The site posed a problem of mixed chemistry: a largely helical surface on which small nonpolar side chains, mostly alanine and valine, lay among arginines and an aspartate. A binder had to cover the nonpolar patches while accommodating charges of both signs. The target was a lysozyme inhibitor LprI-like N-terminal domain-containing protein from Sphingomonas, and the binder was a nanobody of 118 residues. All structures and all changes in binding came from computation, with none measured experimentally.

Target sequence: MSIIIATLLLTAADPCSGSTTRDVEQCLAVNLARADAVLNRYYTAAVARLTRDQELTALAKLRTSEREWIAYRDTECDAVYENWKGGTIRGAVSLSCRTALTKARTMAIWQNWLTYADTTPPILPKPQGER

Starting nanobody: QVKLEESGGGLVQAGGSLRLSCAASGSISDIDVMGWFRQAPGKEREFVADIIILYSNTYYADSVKGRFTIYRDNYKNTVYLQMNSLKPEDTAVYYCNAVDEVRDLNYWGQGTQVTVSS

Here is the predicted structure of the unmutated complex.
């Protein structure tokens, strides 16, 4: 995952710079956890906005959508994992799948819930999307 | 703004233990990752360990795996580095780091000296 290095992410060492498949997979697992944490911040902000605005029906549907999205991500990336089961990189491919879907979900939440139709600044910055 | 204050460094004999602390204050709800880096004289700063605040996932540099443990105290907004079985090559200034992934901000402490004598 050289993209974190290219963004000059703010740690002095890139965990994904290891030379073995195991080192790469450990780095990718950490990247997924970081992407999940960011998604949670955007999701929590969306929940807070809908709560503040008393949009309770939309809020209930957002909560259900997020639970279903989590199941979708897991199933989709499990299918990707099985497609690669004969390869030594199957773990890395599955983790990258999960990370990509998580970043895409963060962007979708931002676009739908954390922006305004006018020039009002978004509630949170536009996410750094790889895709 | 986030401020980081390290403590717990010092002089210890090889095989000994130290515990570093990093207390965070300010806009700490925006911090996704906290961790430790170290810099020995004449060397580049290198990663030691980090922890994902929300999920408590931890990751360690190979050189410290099995000897160092990172953990946090939610009530004090403090992250600790338990350093066991210390070696002279662990001698360095240890820096606490905190990351706001949403805003691409890094915060650094002033550093605390760890010296391991043989």

Residues were numbered sequentially along each chain, without an antibody numbering scheme. Each step was made on, and compared with, the best design so far, termed the incumbent.

Step 1 changed the nanobody's isoleucine 52 to leucine, in CDR2, where the isoleucine rested against the target's Ala33 and Arg34. Predicted binding was weaker, and the mutation was dropped. The variant could not be placed reliably on the target, so its contacts were unknown. The two side chains differ in where they branch, which suggested that this spot on the helix was sensitive to shape as well as hydrophobicity.

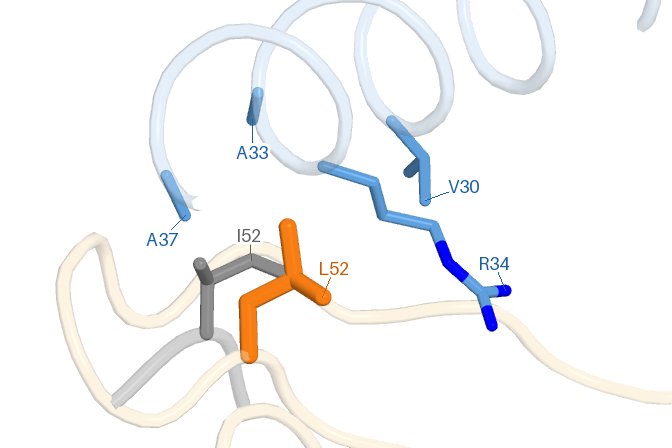
Isoleucine 52 to leucine beside target Val30, Ala33, Arg34 and Ala37, with the old side chain gray, the new one orange and target residues blue. In every panel, a dashed line is a polar contact in that particular model; only those that persist from model to model count as bonds in the text.

Step 2 combined leucine 54 to phenylalanine with tyrosine 55 to arginine, both in CDR2. Leu54 had lain against the target's Ala37 and Asn40, and Tyr55 against Asp36 and Ala37. The pair was far inferior by the score and yielded no dependable model of the complex. A rigid phenyl ring may have fitted poorly against the helix, but neither mutation was tested alone.

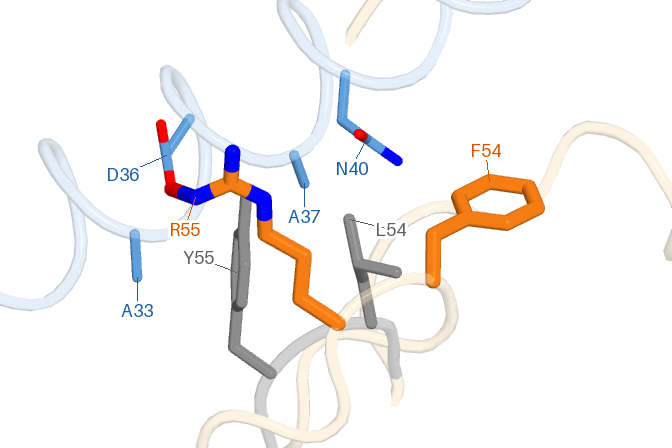
Leucine 54 to phenylalanine and tyrosine 55 to arginine, with target Ala33, Asp36, Ala37 and Asn40.

In step 3, CDR3 aspartate 104, which was hydrogen-bonded to the target's Gln128, was changed to serine. Predicted binding was essentially unchanged, and the incumbent stayed. Serine made a hydrogen bond to the same glutamine. Because the partner was a neutral amide, a negative charge was apparently unnecessary there.

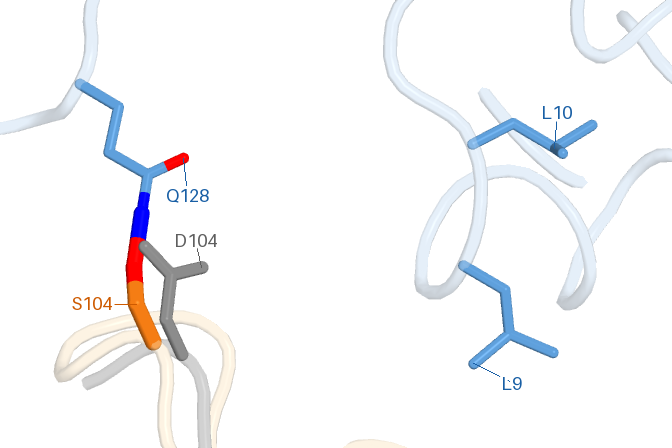
Aspartate 104 to serine, with target Leu9, Leu10 and Gln128.

Step 4 altered CDR1, taking aspartate 30 to glycine and aspartate 32 to serine. Both aspartates had formed salt bridges with the target's Arg41, and Asp30 also shared a backbone hydrogen bond with it. The variant was inferior by the score, and its position on the target was uncertain. Withdrawing negative charge from around the arginine was a plausible cause, although glycine could also have loosened the loop, and the contributions could not be separated.

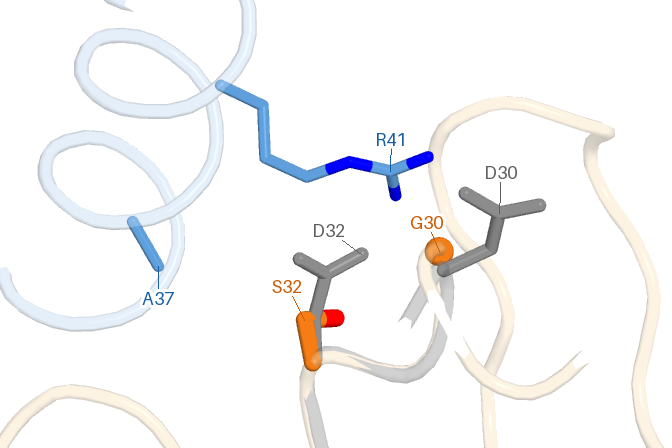
Aspartate 30 to glycine and aspartate 32 to serine, overlaid on the earlier design's pose, with target Ala37 and Arg41.

Step 5 paired tyrosine 59 to phenylalanine in CDR2 with aspartate 100 to glutamate in CDR3. The tyrosine had contacted the target's Gln26 and Val30, while the aspartate was salt-bridged to Arg41. Predicted binding was much weaker, and no trustworthy arrangement of the two proteins emerged. Both mutations were conservative, one deleting a hydroxyl and the other adding a methylene. The result implied that at least one of these positions had exacting requirements, without showing which.

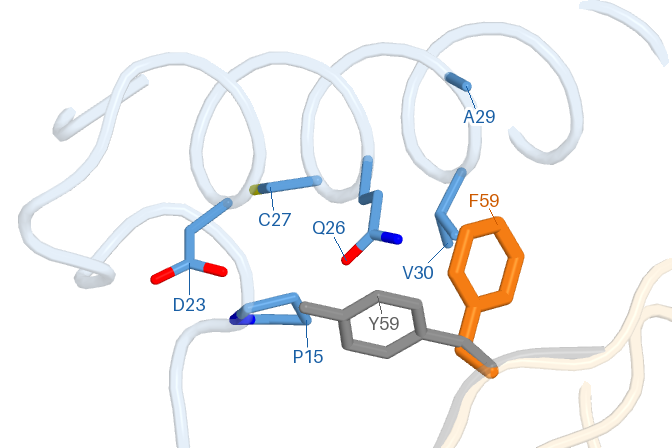
Tyrosine 59 to phenylalanine, overlaid on the earlier design's pose, with target Pro15, Asp23, Gln26, Cys27, Ala29 and Val30.

Step 6 introduced tyrosine 59 to arginine and asparagine 106 to lysine. Tyr59 had covered the target's Gln26 and Val30, whereas Asn106, in CDR3, had no consistent partner. This variant was inferior by the score and could not be positioned with confidence. Losing the aromatic ring over Val30 could have been responsible, as could adding positive charge opposite an arginine-rich surface.

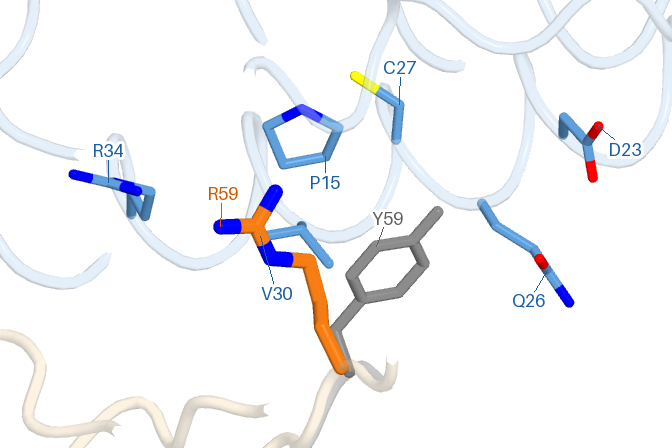
Tyrosine 59 to arginine, overlaid on the earlier design's pose, with target Pro15, Asp23, Gln26, Cys27, Val30 and Arg34.

Step 7 changed only aspartate 30 to threonine, at the CDR1 position that engaged the target's Arg41 through both charge and a backbone hydrogen bond. Predicted binding was weaker. No reliable structure showed what the threonine did, but a neutral, beta-branched residue would have offered the arginine less electrostatic attraction and might have shifted the local backbone.

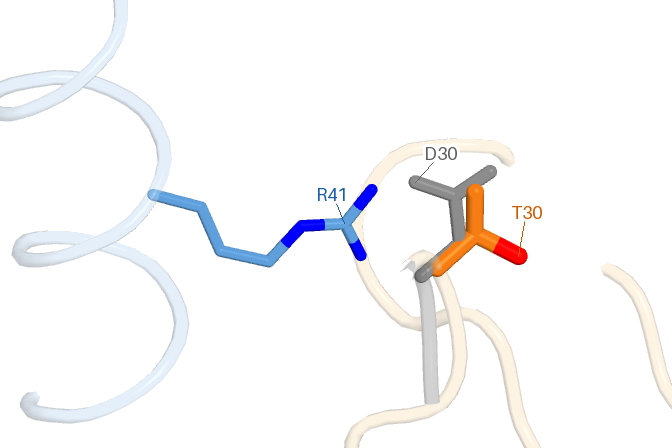
Aspartate 30 to threonine, with target Arg41.

In step 8, the nanobody's leucine 54, seated against the target's Ala37 and Asn40, was changed to methionine. The variant was roughly equivalent by the score and was not adopted. Methionine touched the same residues, suggesting that a flexible nonpolar chain of similar volume could fill this space about as well.

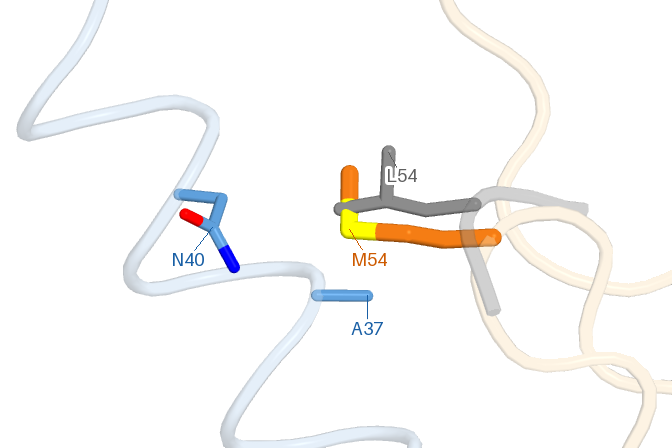
Leucine 54 to methionine, with target Ala37 and Asn40.

Step 9 changed aspartate 50 to leucine in CDR2, where the aspartate had only grazed the target's Arg34. Predicted binding was stronger, and this variant became the incumbent. Leu50 settled against the target's Val30, although the nanobody's Asn57 lost contact with Ala33 and its Tyr59 with Gln26. The aspartate had probably paid the cost of being partly shielded from water without gaining a proper salt bridge. Leucine would have avoided that cost and given the valine a hydrophobic partner.

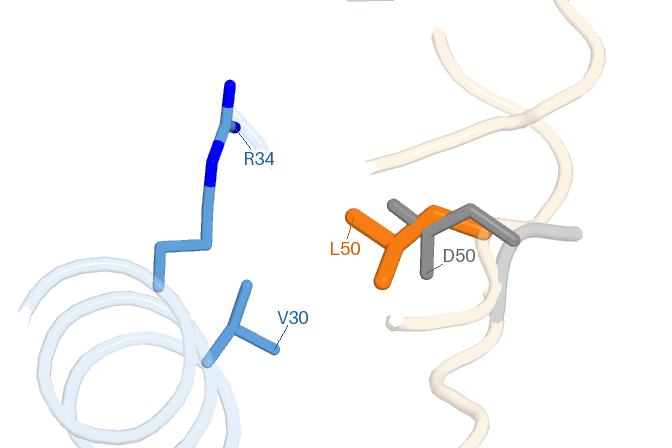
Aspartate 50 to leucine, with target Val30 and Arg34.

Step 10, made on the Leu50 design, changed aspartate 100 to asparagine at a position salt-bridged to the target's Arg41. The result was inferior by the score. Asn100 retained only marginal contact with the arginine, and a hydrogen bond that the incumbent's Tyr55 made to the target's Asp36 disappeared. In return, the nanobody's Arg103 moved from its like-charge approach to Arg41 and touched Pro125, while its Trp108 reached Leu10. These gains evidently did not compensate. Since asparagine nearly matches aspartate in shape, the missing charge was the likeliest cause.

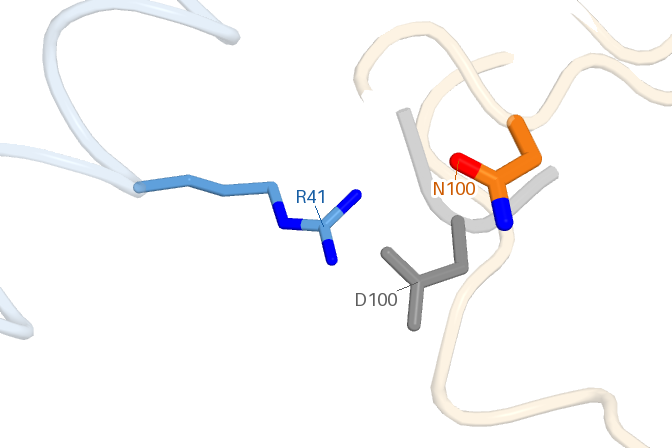
Aspartate 100 to asparagine, with target Arg41.

Step 11 changed tyrosine 59 to lysine, replacing a ring that in the incumbent lay on the target's Val30. Predicted binding was far weaker, and the bound arrangement was left undetermined. A slender, charged chain would have been a poor substitute for a broad ring over a nonpolar patch. This single mutation showed that position 59 mattered in its own right, though the earlier phenylalanine variant left open whether a ring alone sufficed.

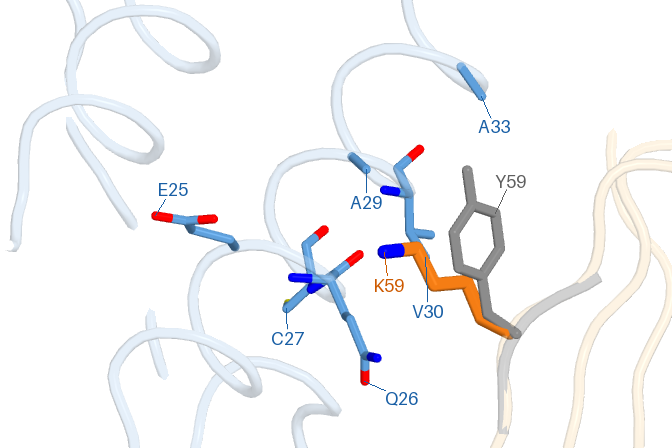
Tyrosine 59 to lysine, overlaid on the earlier design's pose, with target Glu25, Gln26, Cys27, Ala29, Val30 and Ala33.

Step 12 combined aspartate 100 to glutamate with valine 102 to proline in CDR3. Asp100 had paired with the target's Arg41, and Val102 had nestled among Arg41, Tyr42 and Pro125. The variant was markedly inferior by the score, with no credible bound structure. Proline restricts the backbone and removes its amide hydrogen, so it may have distorted the loop. Glutamate 100 had now appeared in two much poorer variants, which cast suspicion on the longer acid without isolating its effect.

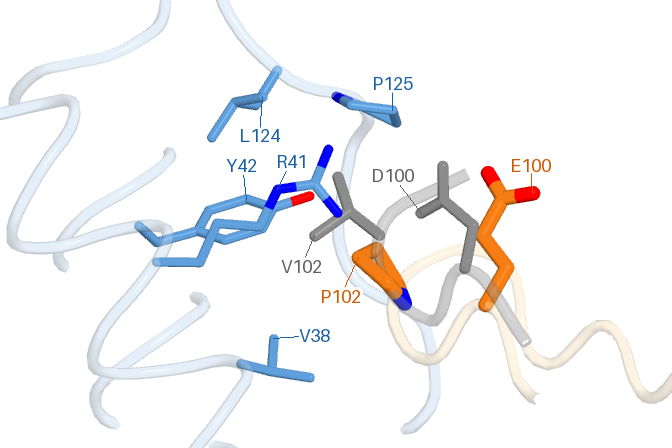
Aspartate 100 to glutamate and valine 102 to proline, with target Val38, Arg41, Tyr42, Leu124 and Pro125.

Step 13 changed only the nanobody's valine 102 to tyrosine, in the space bordered by the target's Arg41, Tyr42 and Pro125. Predicted binding was much weaker, and the tyrosine's contacts could not be established. The space probably suited a compact side chain and could not admit a phenol ring without displacing CDR3 and its neighboring salt bridges.

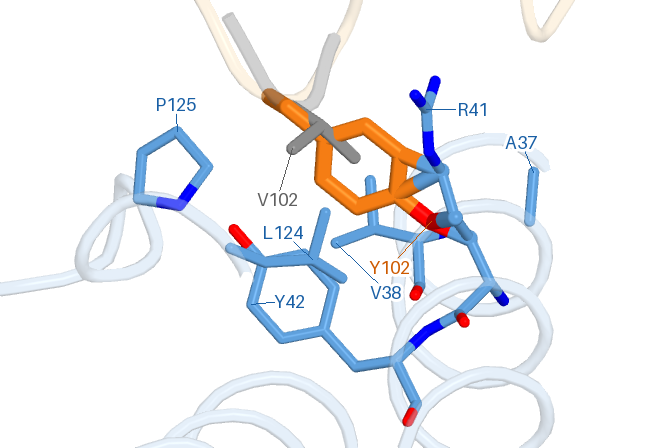
Valine 102 to tyrosine, with target Ala37, Val38, Arg41, Tyr42, Leu124 and Pro125.

Step 14 joined isoleucine 52 to glutamate with tyrosine 59 to glycine. In the incumbent, these CDR2 residues covered the target's Ala33 and Val30, respectively. The combination was far inferior by the score and gave no well-defined complex. One mutation would have placed a charge against a methyl group, and the other removed a side chain entirely. Either could have undermined the nonpolar contact along the helix.

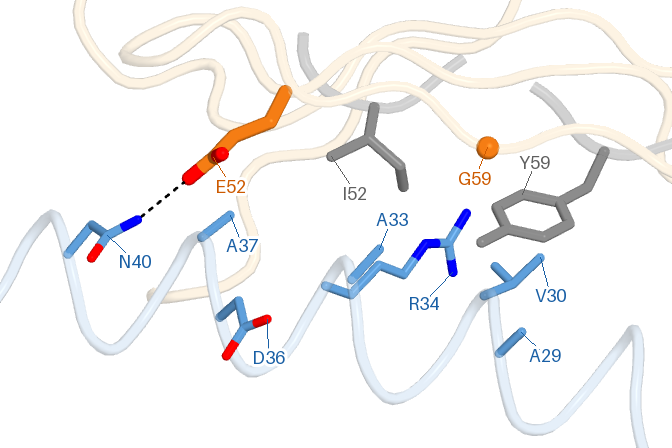
Isoleucine 52 to glutamate and tyrosine 59 to glycine, with target Ala29, Val30, Ala33, Arg34, Asp36, Ala37 and Asn40.

Step 15 combined aspartate 30 to glutamate with tyrosine 55 to arginine. Asp30 had held the target's Arg41 by a salt bridge and a backbone hydrogen bond, while Tyr55 had rested on Asp36 and Ala37 and hydrogen-bonded to the former. Predicted binding was far stronger, and both mutations entered the incumbent. Arg55 formed a salt bridge with Asp36, whereas Glu30 kept the backbone hydrogen bond to Arg41 but not the salt bridge.

The new charge pair was an attractive explanation, but neither mutation was isolated. Arg55 had also been present in the much poorer variant of step 2, so its effect there may have been masked by Phe54 or have depended on the background. Glu30, unlike threonine or glycine, preserved negative charge near Arg41, which may have mattered even without direct pairing.

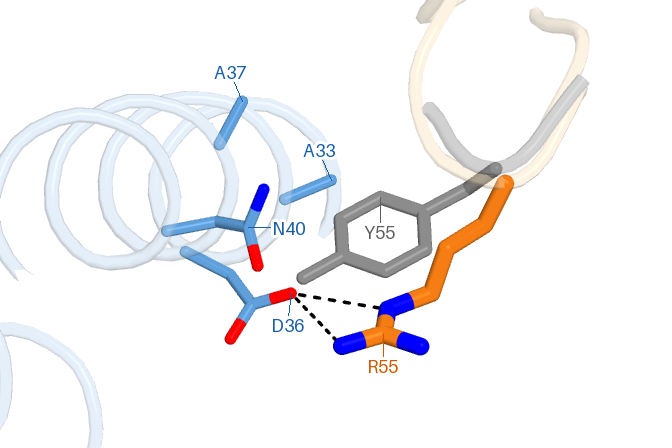
Tyrosine 55 to arginine, with target Ala33, Asp36, Ala37 and Asn40.

The best design overall thus carried aspartate 30 to glutamate, aspartate 50 to leucine and tyrosine 55 to arginine. It was far superior to the start by the score, although its modelled interface was only moderately confident.

Final nanobody: QVKLEESGGGLVQAGGSLRLSCAASGSISEIDVMGWFRQAPGKEREFVALIIILRSNTYYADSVKGRFTIYRDNYKNTVYLQMNSLKPEDTAVYYCNAVDEVRDLNYWGQGTQVTVSS

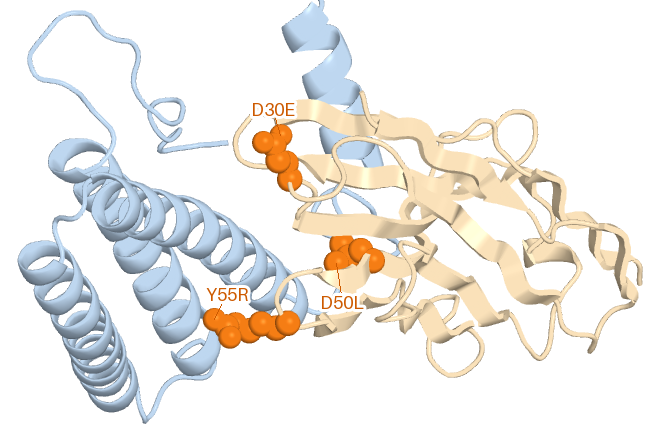
The final complex, with the target pale blue, the nanobody pale orange and side chains differing from the start as orange spheres.

Taken together, the predictions favored acidic nanobody residues around the target's Arg41, most clearly Asp100 and an acid at position 30, alongside Asp32. Glu101, never varied, paired with the target's Arg34 and Arg131 in the final model. Opposite the target's Asp36, Arg55 was favored in the company of Glu30 and Leu50.

Between these charges, the predictions favored closely fitted, largely nonpolar side chains: Ile52 on the target's Ala33, leucine or methionine at position 54 on Ala37 and Asn40, Tyr59 over Val30, and compact Val102 beside Tyr42 and Pro125. Position 50 preferred leucine to a poorly paired acid, with the leucine finally lying against the target's Pro15, while position 104 accepted aspartate or serine. The changes to avoid, by these predictions, were neutralizing the acids facing Arg41, altering the branching at position 52, replacing the ring at position 59 with a positive charge, and placing a bulky aromatic at position 102.